# Designing a minibinder for the molybdopterin synthase sulfur carrier subunit

The target is the molybdopterin synthase sulfur carrier subunit of Corynebacterium otitidis.

Target sequence: MAVVVRLYAGAREAAGAERVVIDHPPETLGGLVAELSRRGGATQAGTGIAEVLSRCSFLGDGRRLDEDAALGGVSTVDVMPPFAGG

Starting binder sequence: PSLVEEVDKMDVDELIKLLKKLIKKVENKDAREMLKVLLRLLKKNPDDIDFVKPMIKQIIKQFFN

Backbone model:
């Protein structure tokens, strides 16, 4: 059961893709974030994907997800970056 | 008062209306898709309004002036 990860703005830049398909997603959002971080990548400013993702909000099929949220039954995860500091 | 300041005072129905307008006006694809995600979230879970407001404000600041 696959999950489609959609990434926007700084998160898209860091990942090098606007869309990532995970064929065998981890059980939780935290696991998914770790998997995305392991794939590597950085923004043009040099900020690594792990740091970028630590500042993002995550939505699963239009619902907010916490780190321990189960991904069972989730089809799409939207990665919503912050746009301004603070 | 700016649009960003007005967002803080809006209820769910007003925000949905605003989101639909912004989606039609915005040229940036990232911004448009994020606004669509926020619209779906707010319609599905109106109680998430306090999460949605800051996100809308940031998109307006970065992509609309």
């Amino acid at each position: 059961m696959a999950v489609v990860v959609r990434l926007y703005a700084g998160a898209r830049e860091a990942a090098g893709a606007e869309r990532v398909v995970i064929d065998h997603p981890p059980e939780t959002l935290g696991g998914l974030v770790a998997e995305l971080s392991r794939r590597g990548g950085a923004t043009q400013a040099g900020t690594g994907i792990a740091e970028v993702l630590s500042r993002c909000s995550f939505l699963g099929d239009g619902r907010r997800l916490d780190e321990d949220a189960a991904l069972g039954g989730v089809s799409t995860v939207d990665v919503m970056p912050p746009f301004a500091g603070g | 008062p700016s649009l960003v300041e007005e967002v803080d005072k809006m209820d769910v129905d007003e925000l949905i209306k605003l989101l639909k307008k912004l989606i039609k006006k915005v040229e940036n694809k990232d911004a448009r898709e994020m606004l669509k995600v926020l619209l779906r979230l707010l319609k599905k879970n109106p109680d998430d309004i306090d999460f949605v407001k800051p996100m809308i404000k940031q998109i307006i600041k970065q992509f609309f002036n």

Every structure and binding outcome described here is a computational prediction, and none comes from an assay.

## Step 1: Glu27 to Lys, Asn45 to Asp

Swapping the binder's Glu27 to Lys and Asn45 to Asp leaves predicted affinity about the same. Both sit in loops. Position 27 has no lasting contact with the target either way, and Asp45 gives up only a faint brush with the target's Gly62 and Arg63. The starting design remains the current lead.

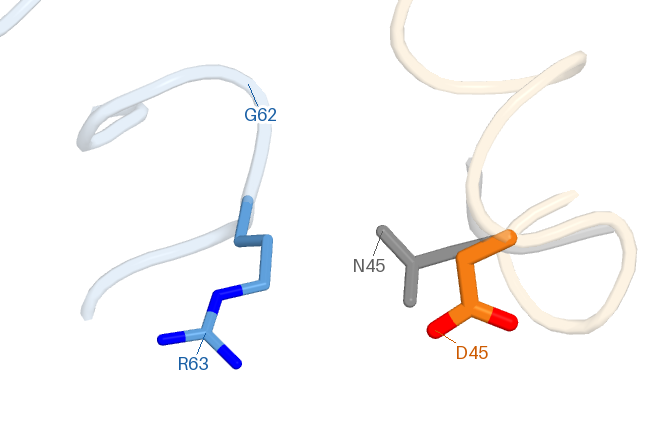
Asn45 to Asp beside the target's Gly62 and Arg63, with the old side chain in gray, the new one in orange and target residues in blue. These views use one predicted model apiece and draw its polar contacts as dashes; some don't hold up in repeat predictions, and the text doesn't count them.

## Step 2: Glu33 to Asp, Met55 to Tyr

Changing Glu33 to Asp in helix 3 and Met55 to Tyr in helix 4 makes little difference to predicted binding. The shorter acid keeps both the salt bridge to the target's Arg6 and the contact with its Tyr8. Where Met55 rests against the target's Met80, the tyrosine also reaches Pro81 and Phe83 and hydrogen-bonds to the Pro81 backbone. Extra contacts evidently need not raise predicted affinity, and neither swap is kept.

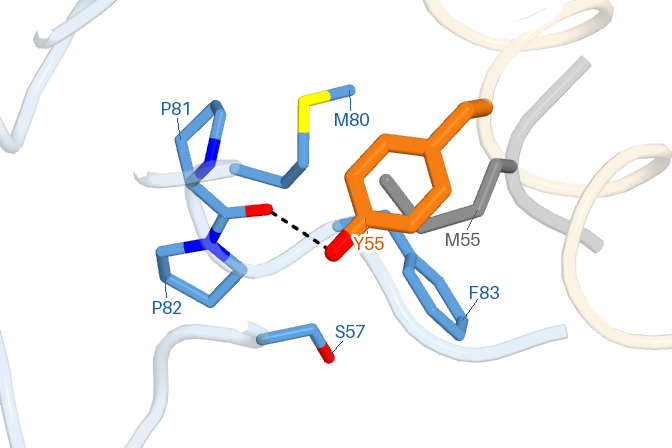
Met55 to Tyr, shown with the target's Met80, Pro81 and Phe83.

## Step 3: Asp11 to Asn, Lys44 to Asn

Together, Asp11 to Asn and Lys44 to Asn are predicted to improve binding. Loop position 11 stays off the interface. In helix 3, Lys44 hydrogen-bonds to the backbone of the target's Asp61, whereas Asn44 has no steady partner. The binder's Leu41 does gain contact with the target's Arg64, but the contacts offer no clear explanation. Both swaps enter the current lead.

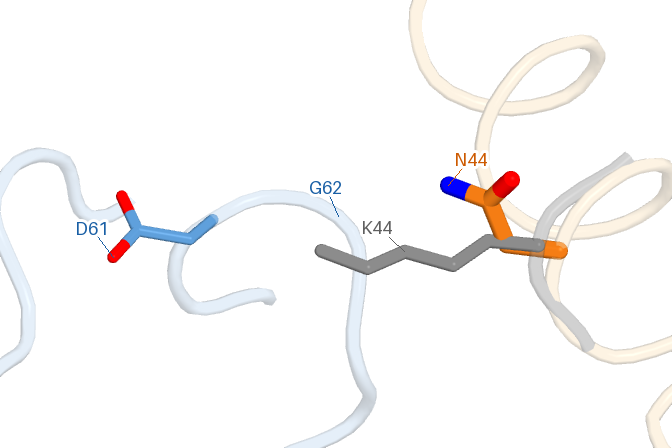
Lys44 to Asn near the target's Asp61 and Gly62.

## Step 4: Glu33 to Arg, Phe51 to Gln

With Glu33 to Arg and Phe51 to Gln, predicted affinity is far lower. The variant cannot be placed reliably on the target, so we can reason only from the old contacts. Glu33 pairs with the target's Arg6, which an arginine would probably repel. Phe51, in helix 4, lies across the target's Ser57, Leu59 and Arg64, and glutamine offers much less nonpolar surface. Either swap could be responsible, and both are dropped.

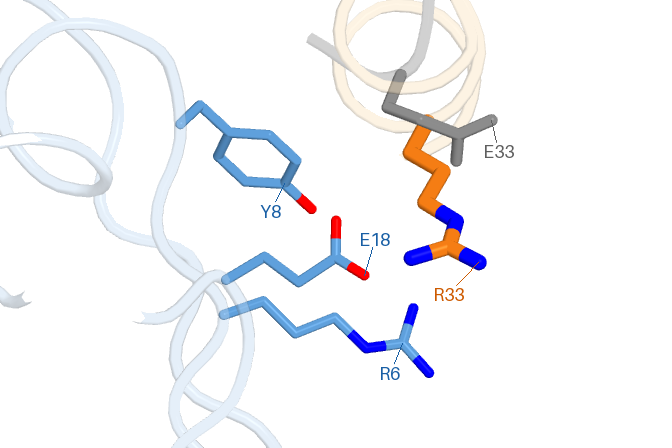
Glu33 to Arg, with the target's Arg6, Tyr8 and Glu18.

## Step 5: Met10 to Ala, Asp48 to Glu

The loop swaps Met10 to Ala and Asp48 to Glu leave predicted binding essentially unchanged. Position 10 does not engage the target. Glu48 retains the aspartate's salt bridge to the target's Arg64, though it no longer nestles against that residue. Either acid seems able to supply the charge, and the current lead stands.

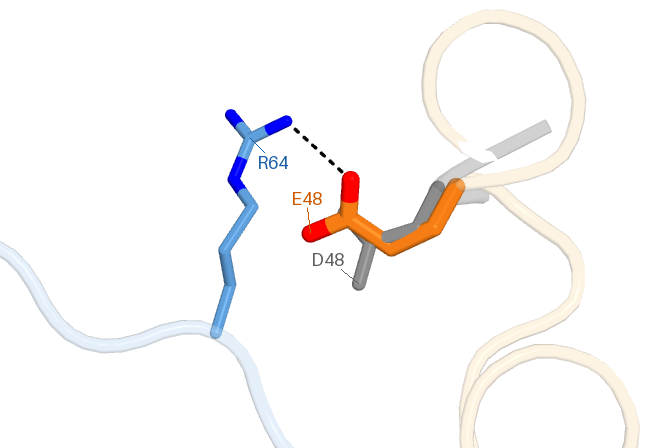
Asp48 to Glu next to the target's Arg64.

## Step 6: Leu38 to Val, Phe51 to Lys

Leu38 to Val, combined with Phe51 to Lys, is predicted to impair binding severely. In helix 3, the shorter valine only grazes the target's Met80, which leucine reaches well. Lys51 holds none of the ring's contacts with the target's Ser57, Leu59 and Arg64, and it brings positive charge near that arginine. The binder also loses Asp48's salt bridge and Met55's contact with Met80. The nonpolar center of the interface appears to loosen, and the pair is set aside.

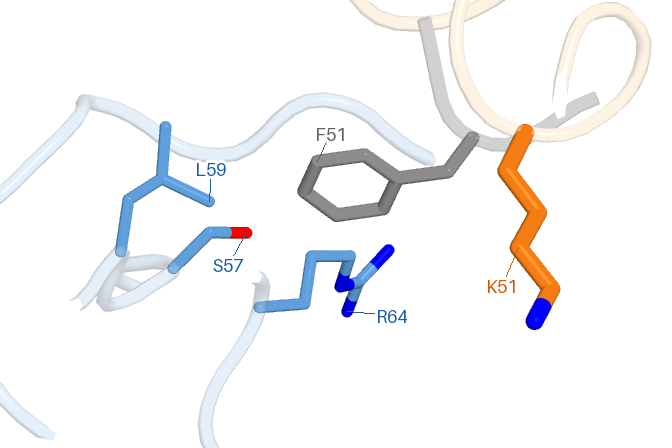
Phe51 to Lys, with the target's Ser57, Leu59 and Arg64.

## Step 7: Arg40 to Tyr, Leu41 to His, Phe51 to Leu, Gln58 to Arg

This step changes Arg40 to Tyr, Leu41 to His, Phe51 to Leu and Gln58 to Arg, and predicted affinity falls sharply. No dependable bound arrangement emerges. In the current lead, Arg40 touches the target's Gly62, Leu41 sits against its Leu59, Arg63 and Arg64, and Gln58 meets its Phe83 and the Ala84 backbone. A more polar residue at 41 and the loss of the ring at 51 are plausible causes, but the swaps cannot be separated. None is kept.

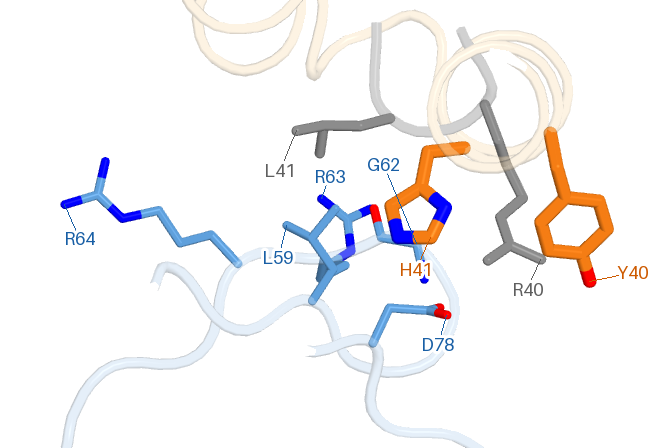
Leu41 to His and Arg40 to Tyr, with the target's Leu59, Gly62, Arg63 and Arg64.

## Step 8: Leu41 to Trp, Gln58 to Phe

Predicted affinity is lower after Leu41 to Trp and Gln58 to Phe. The tryptophan keeps the target's Leu59 but trades Arg63 and Arg64 for Ser57, which the binder's Phe51 stops touching. In helix 4, Phe58 still meets the target's Phe83, but its side chain cannot hydrogen-bond to the Ala84 backbone. Farther away, the binder's Lys29 loses its salt bridge to the target's Glu18, suggesting that the added bulk shifts the fit. The current lead is unchanged.

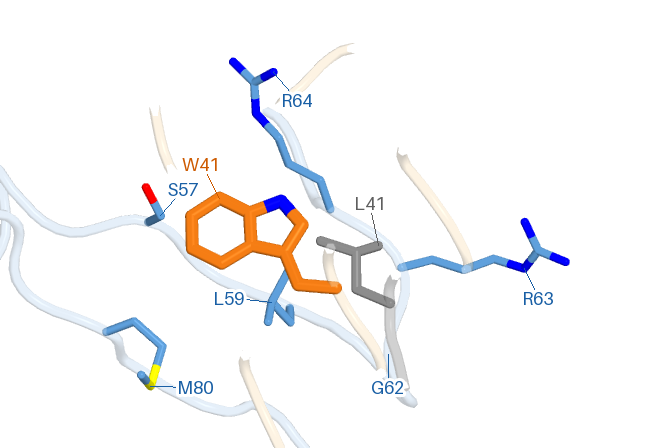
Leu41 to Trp among the target's Ser57, Leu59, Arg63 and Arg64.

## Step 9: Lys29 to Asn, Phe51 to Gln

Replacing Lys29 with Asn and Phe51 with Gln is predicted to impair binding. The neutral Asn29, in helix 3, cannot form lysine's salt bridge to the target's Glu18. Gln51 retains just a glancing contact with the target's Arg64, and the binder's Val37 comes away from the target's Leu59 and Met80. Charge pairing and nonpolar contact suffer together, so either may matter. Both swaps are discarded.

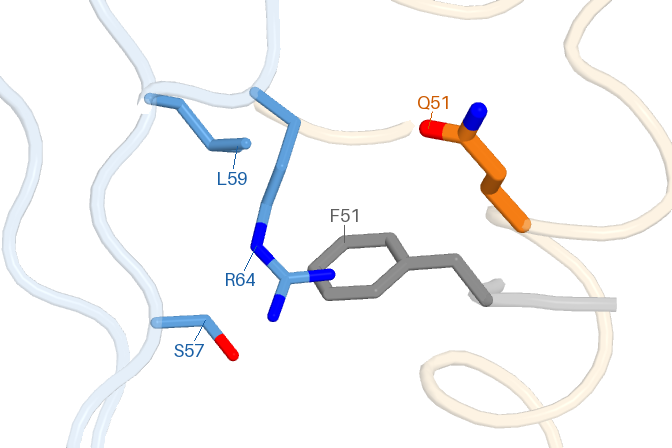
Phe51 to Gln beside the target's Ser57, Leu59 and Arg64.

## Step 10: Met34 to Phe, Phe51 to Lys

For Met34 to Phe with Phe51 to Lys, predicted affinity is much lower, and the model finds no convincing way to dock the binder. Met34, in helix 3, fits among the target's Tyr8, Met80, Pro81 and Phe83, a space that may suit a flexible chain better than a rigid ring. However, Lys51 also appears in step 6's steep decline, so Phe34 cannot be judged on its own. Neither is carried forward.

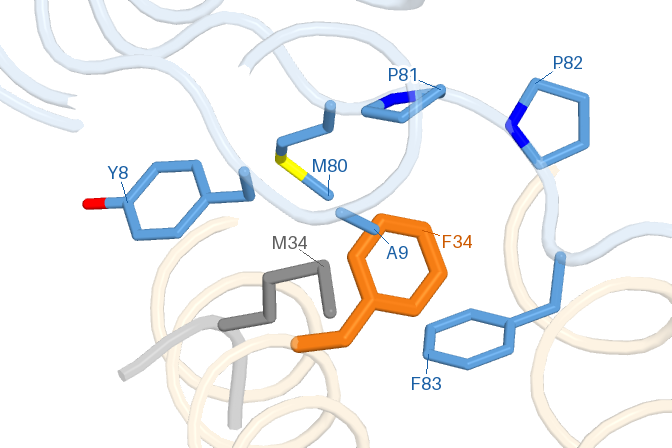
Met34 to Phe amid the target's Tyr8, Met80, Pro81 and Phe83.

## Step 11: Asp47 to Ser, Asp48 to Glu, Pro54 to Lys, Lys57 to Arg

Asp47 to Ser, Asp48 to Glu, Pro54 to Lys and Lys57 to Arg are jointly predicted to improve binding. Glu48 both lies against the target's Arg64 and forms the salt bridge, as aspartate does. Binder positions 47 and 57 stay clear of the target, while Lys54 just skims its Gly86. Removing a proline might steady helix 4, but that is an inference, and the contacts do not account for the gain. All four swaps join the current lead.

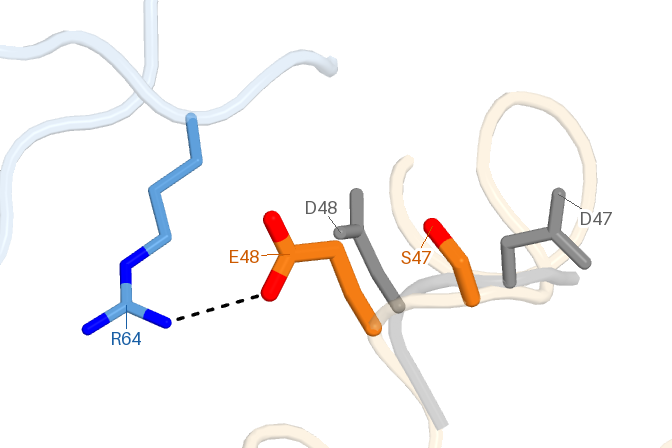
Asp48 to Glu and Asp47 to Ser, with the target's Arg64.

## Step 12: Glu48 to Tyr, Met55 to Ile

The swaps Glu48 to Tyr and Met55 to Ile lower predicted affinity. Tyr48 leans on the target's Arg63 and Arg64 and hydrogen-bonds to the Arg64 backbone, but the salt bridge is gone. Met55 in the current lead reaches the target's Met80 and Phe83, whereas the shorter, branched isoleucine scarcely meets Met80. The new contacts apparently fail to offset the lost charge and reach, and the pair is dropped.

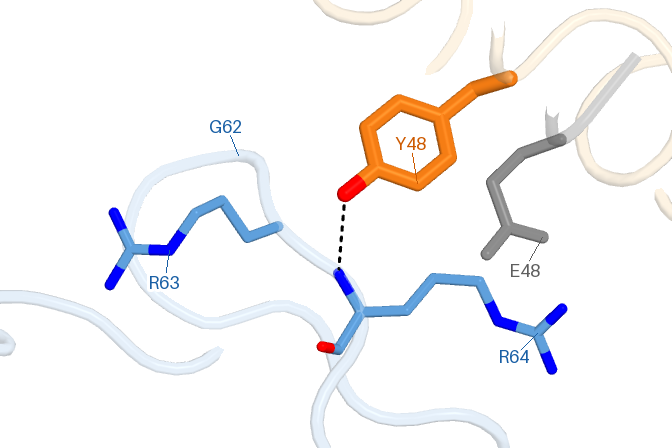
Glu48 to Tyr near the target's Arg63 and Arg64.

## Step 13: Leu41 to Asp, Glu48 to Tyr

Pairing Leu41 to Asp with Glu48 to Tyr is predicted to impair binding greatly. There is no trustworthy complex to inspect. Aspartate would put a charge against the target's nonpolar Leu59, which is probably costly even with arginines nearby, and tyrosine again removes the acid that pairs with Arg64. The current lead stays.

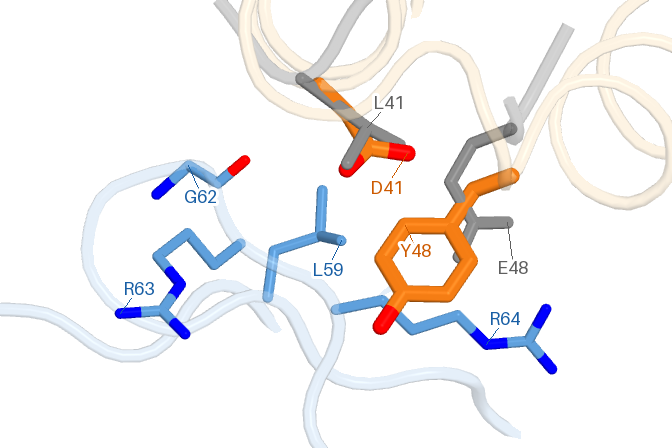
Leu41 to Asp and Glu48 to Tyr, with the target's Leu59, Arg63 and Arg64.

## Step 14: Leu41 to Ile, Phe51 to Met

Leu41 to Ile and Phe51 to Met give a far lower predicted affinity. Ile41 keeps the target's Leu59 but touches Gly62 in place of Arg63, and Met51 leaves the target's Ser57 and Arg64 for Leu59. At the other end of helix 3, the binder's Asp30 loses its contact with the target's Tyr8 and its hydrogen bond to the Ala9 backbone. Both new residues are hydrophobic, so shape seems to matter as well as nonpolar character. Neither is adopted.

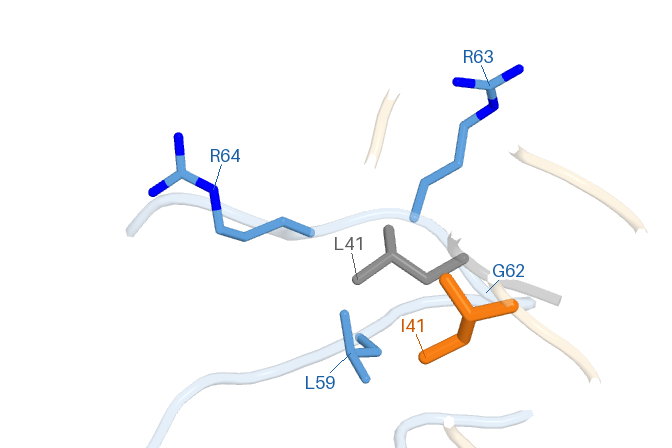
Leu41 to Ile, with the target's Leu59, Gly62 and Arg63.

## Step 15: Asp30 to His, Leu38 to Lys, Leu41 to Val, Glu48 to Ala

With Asp30 to His, Leu38 to Lys, Leu41 to Val and Glu48 to Ala, predicted affinity drops steeply. The binder's placement is too uncertain to read new contacts. The swaps remove the acids that pair with the target's Arg12 and Arg64, put a charge where Leu38 meets its Met80, and shorten the side chain facing its Leu59. Any of these could contribute, and all are discarded.

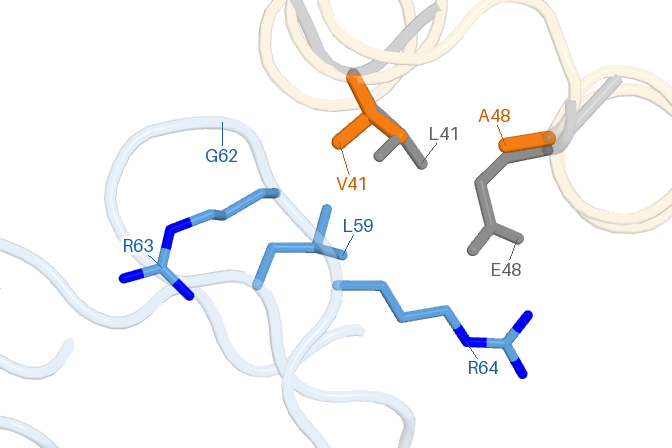
Leu41 to Val and Glu48 to Ala, overlaid on the earlier design's pose, with the target's Leu59, Arg63 and Arg64.

## Step 16: Pro1 to Asn, Asn45 to Asp

Predicted affinity is higher with Pro1 to Asn and Asn45 to Asp. Neither new residue holds a steady contact, but the neighboring Asn44 now hydrogen-bonds to the target's Gly62 backbone and, through its own backbone, to Arg63. The binder's Val37 also regains the target's Met80. Asp45 brings no apparent benefit in step 1, where position 44 is still lysine, so context may matter, although Asn1 could also contribute. Both swaps pass into the current lead.

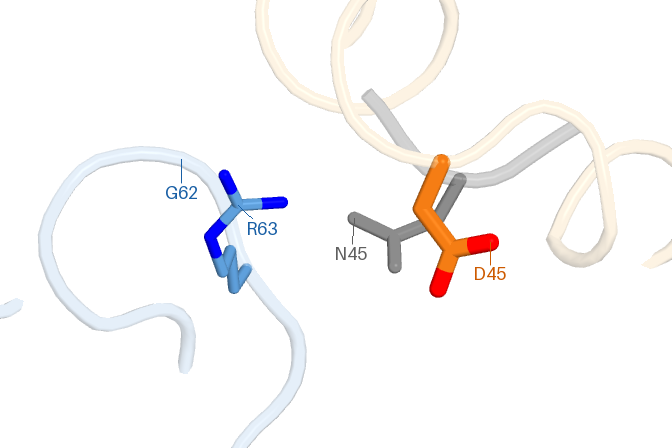
Asn45 to Asp, shown with the target's Gly62 and Arg63.

## Step 17: Met10 to Ser, Phe51 to Tyr

Met10 to Ser together with Phe51 to Tyr is predicted to improve binding. Position 10 remains away from the target. Tyr51 preserves the ring's contacts with the target's Ser57 and Arg64 and adds a hydrogen bond to Ser57, while the binder's Asp30 settles against the target's Ala9. Keeping the ring and adding a hydroxyl is a plausible source of the gain, though it is not tested alone. Both swaps are kept.

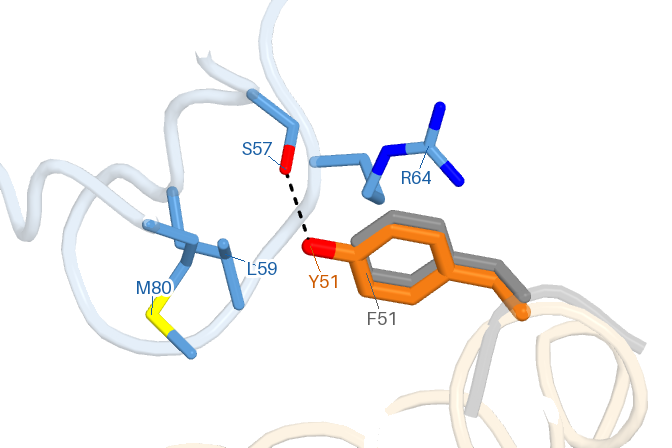
Phe51 to Tyr, with the target's Ser57, Leu59 and Arg64.

## The resulting design

The best design overall carries the swaps from steps 3, 11, 16 and 17. Its predicted affinity is far higher than that of the starting binder, and its interface is modelled with confidence.

Final sequence: NSLVEEVDKSNVDELIKLLKKLIKKVENKDAREMLKVLLRLLKNDPSEIDYVKKMIRQIIKQFFN

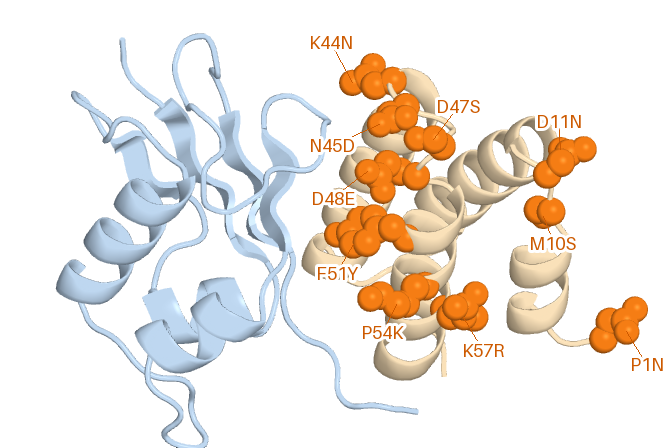
The whole final complex, with the target in pale blue, the binder in pale orange and side chains that differ from the start as orange spheres.

## What this target wants from a binder

The predictions favor a nonpolar center supplied by helices 3 and 4. The binder's Met34, Val37, Leu38, Leu41 and Met55 cover the target's Tyr8, Leu59, Met80, Pro81 and Phe83, and the binder's Gln58, Ile59 and Gln62 also gather around Phe83. Leucine is favored at 41 and an aromatic ring at 51, with tyrosine able to hydrogen-bond to the target's Ser57. Every variant that replaces that leucine or removes that ring has lower predicted affinity, although each also carries other swaps.

Around this center, the predictions favor complementary charges: binder Lys29 for the target's Glu18, and acids at binder positions 30, 33 and 48 for its Arg12, Arg6 and Arg64. Either Asp or Glu appears acceptable at 33 and 48. In the final model, the binder's Asn44 adds hydrogen bonds to the target's Gly62 and Arg63.

The predictions argue against putting charge into the nonpolar center, shortening the side chains that reach the target's Met80, changing the shape at binder position 41, or giving up salt bridges. They also suggest exploring positions just outside the interface, since several predicted gains come with swaps that make little direct contact.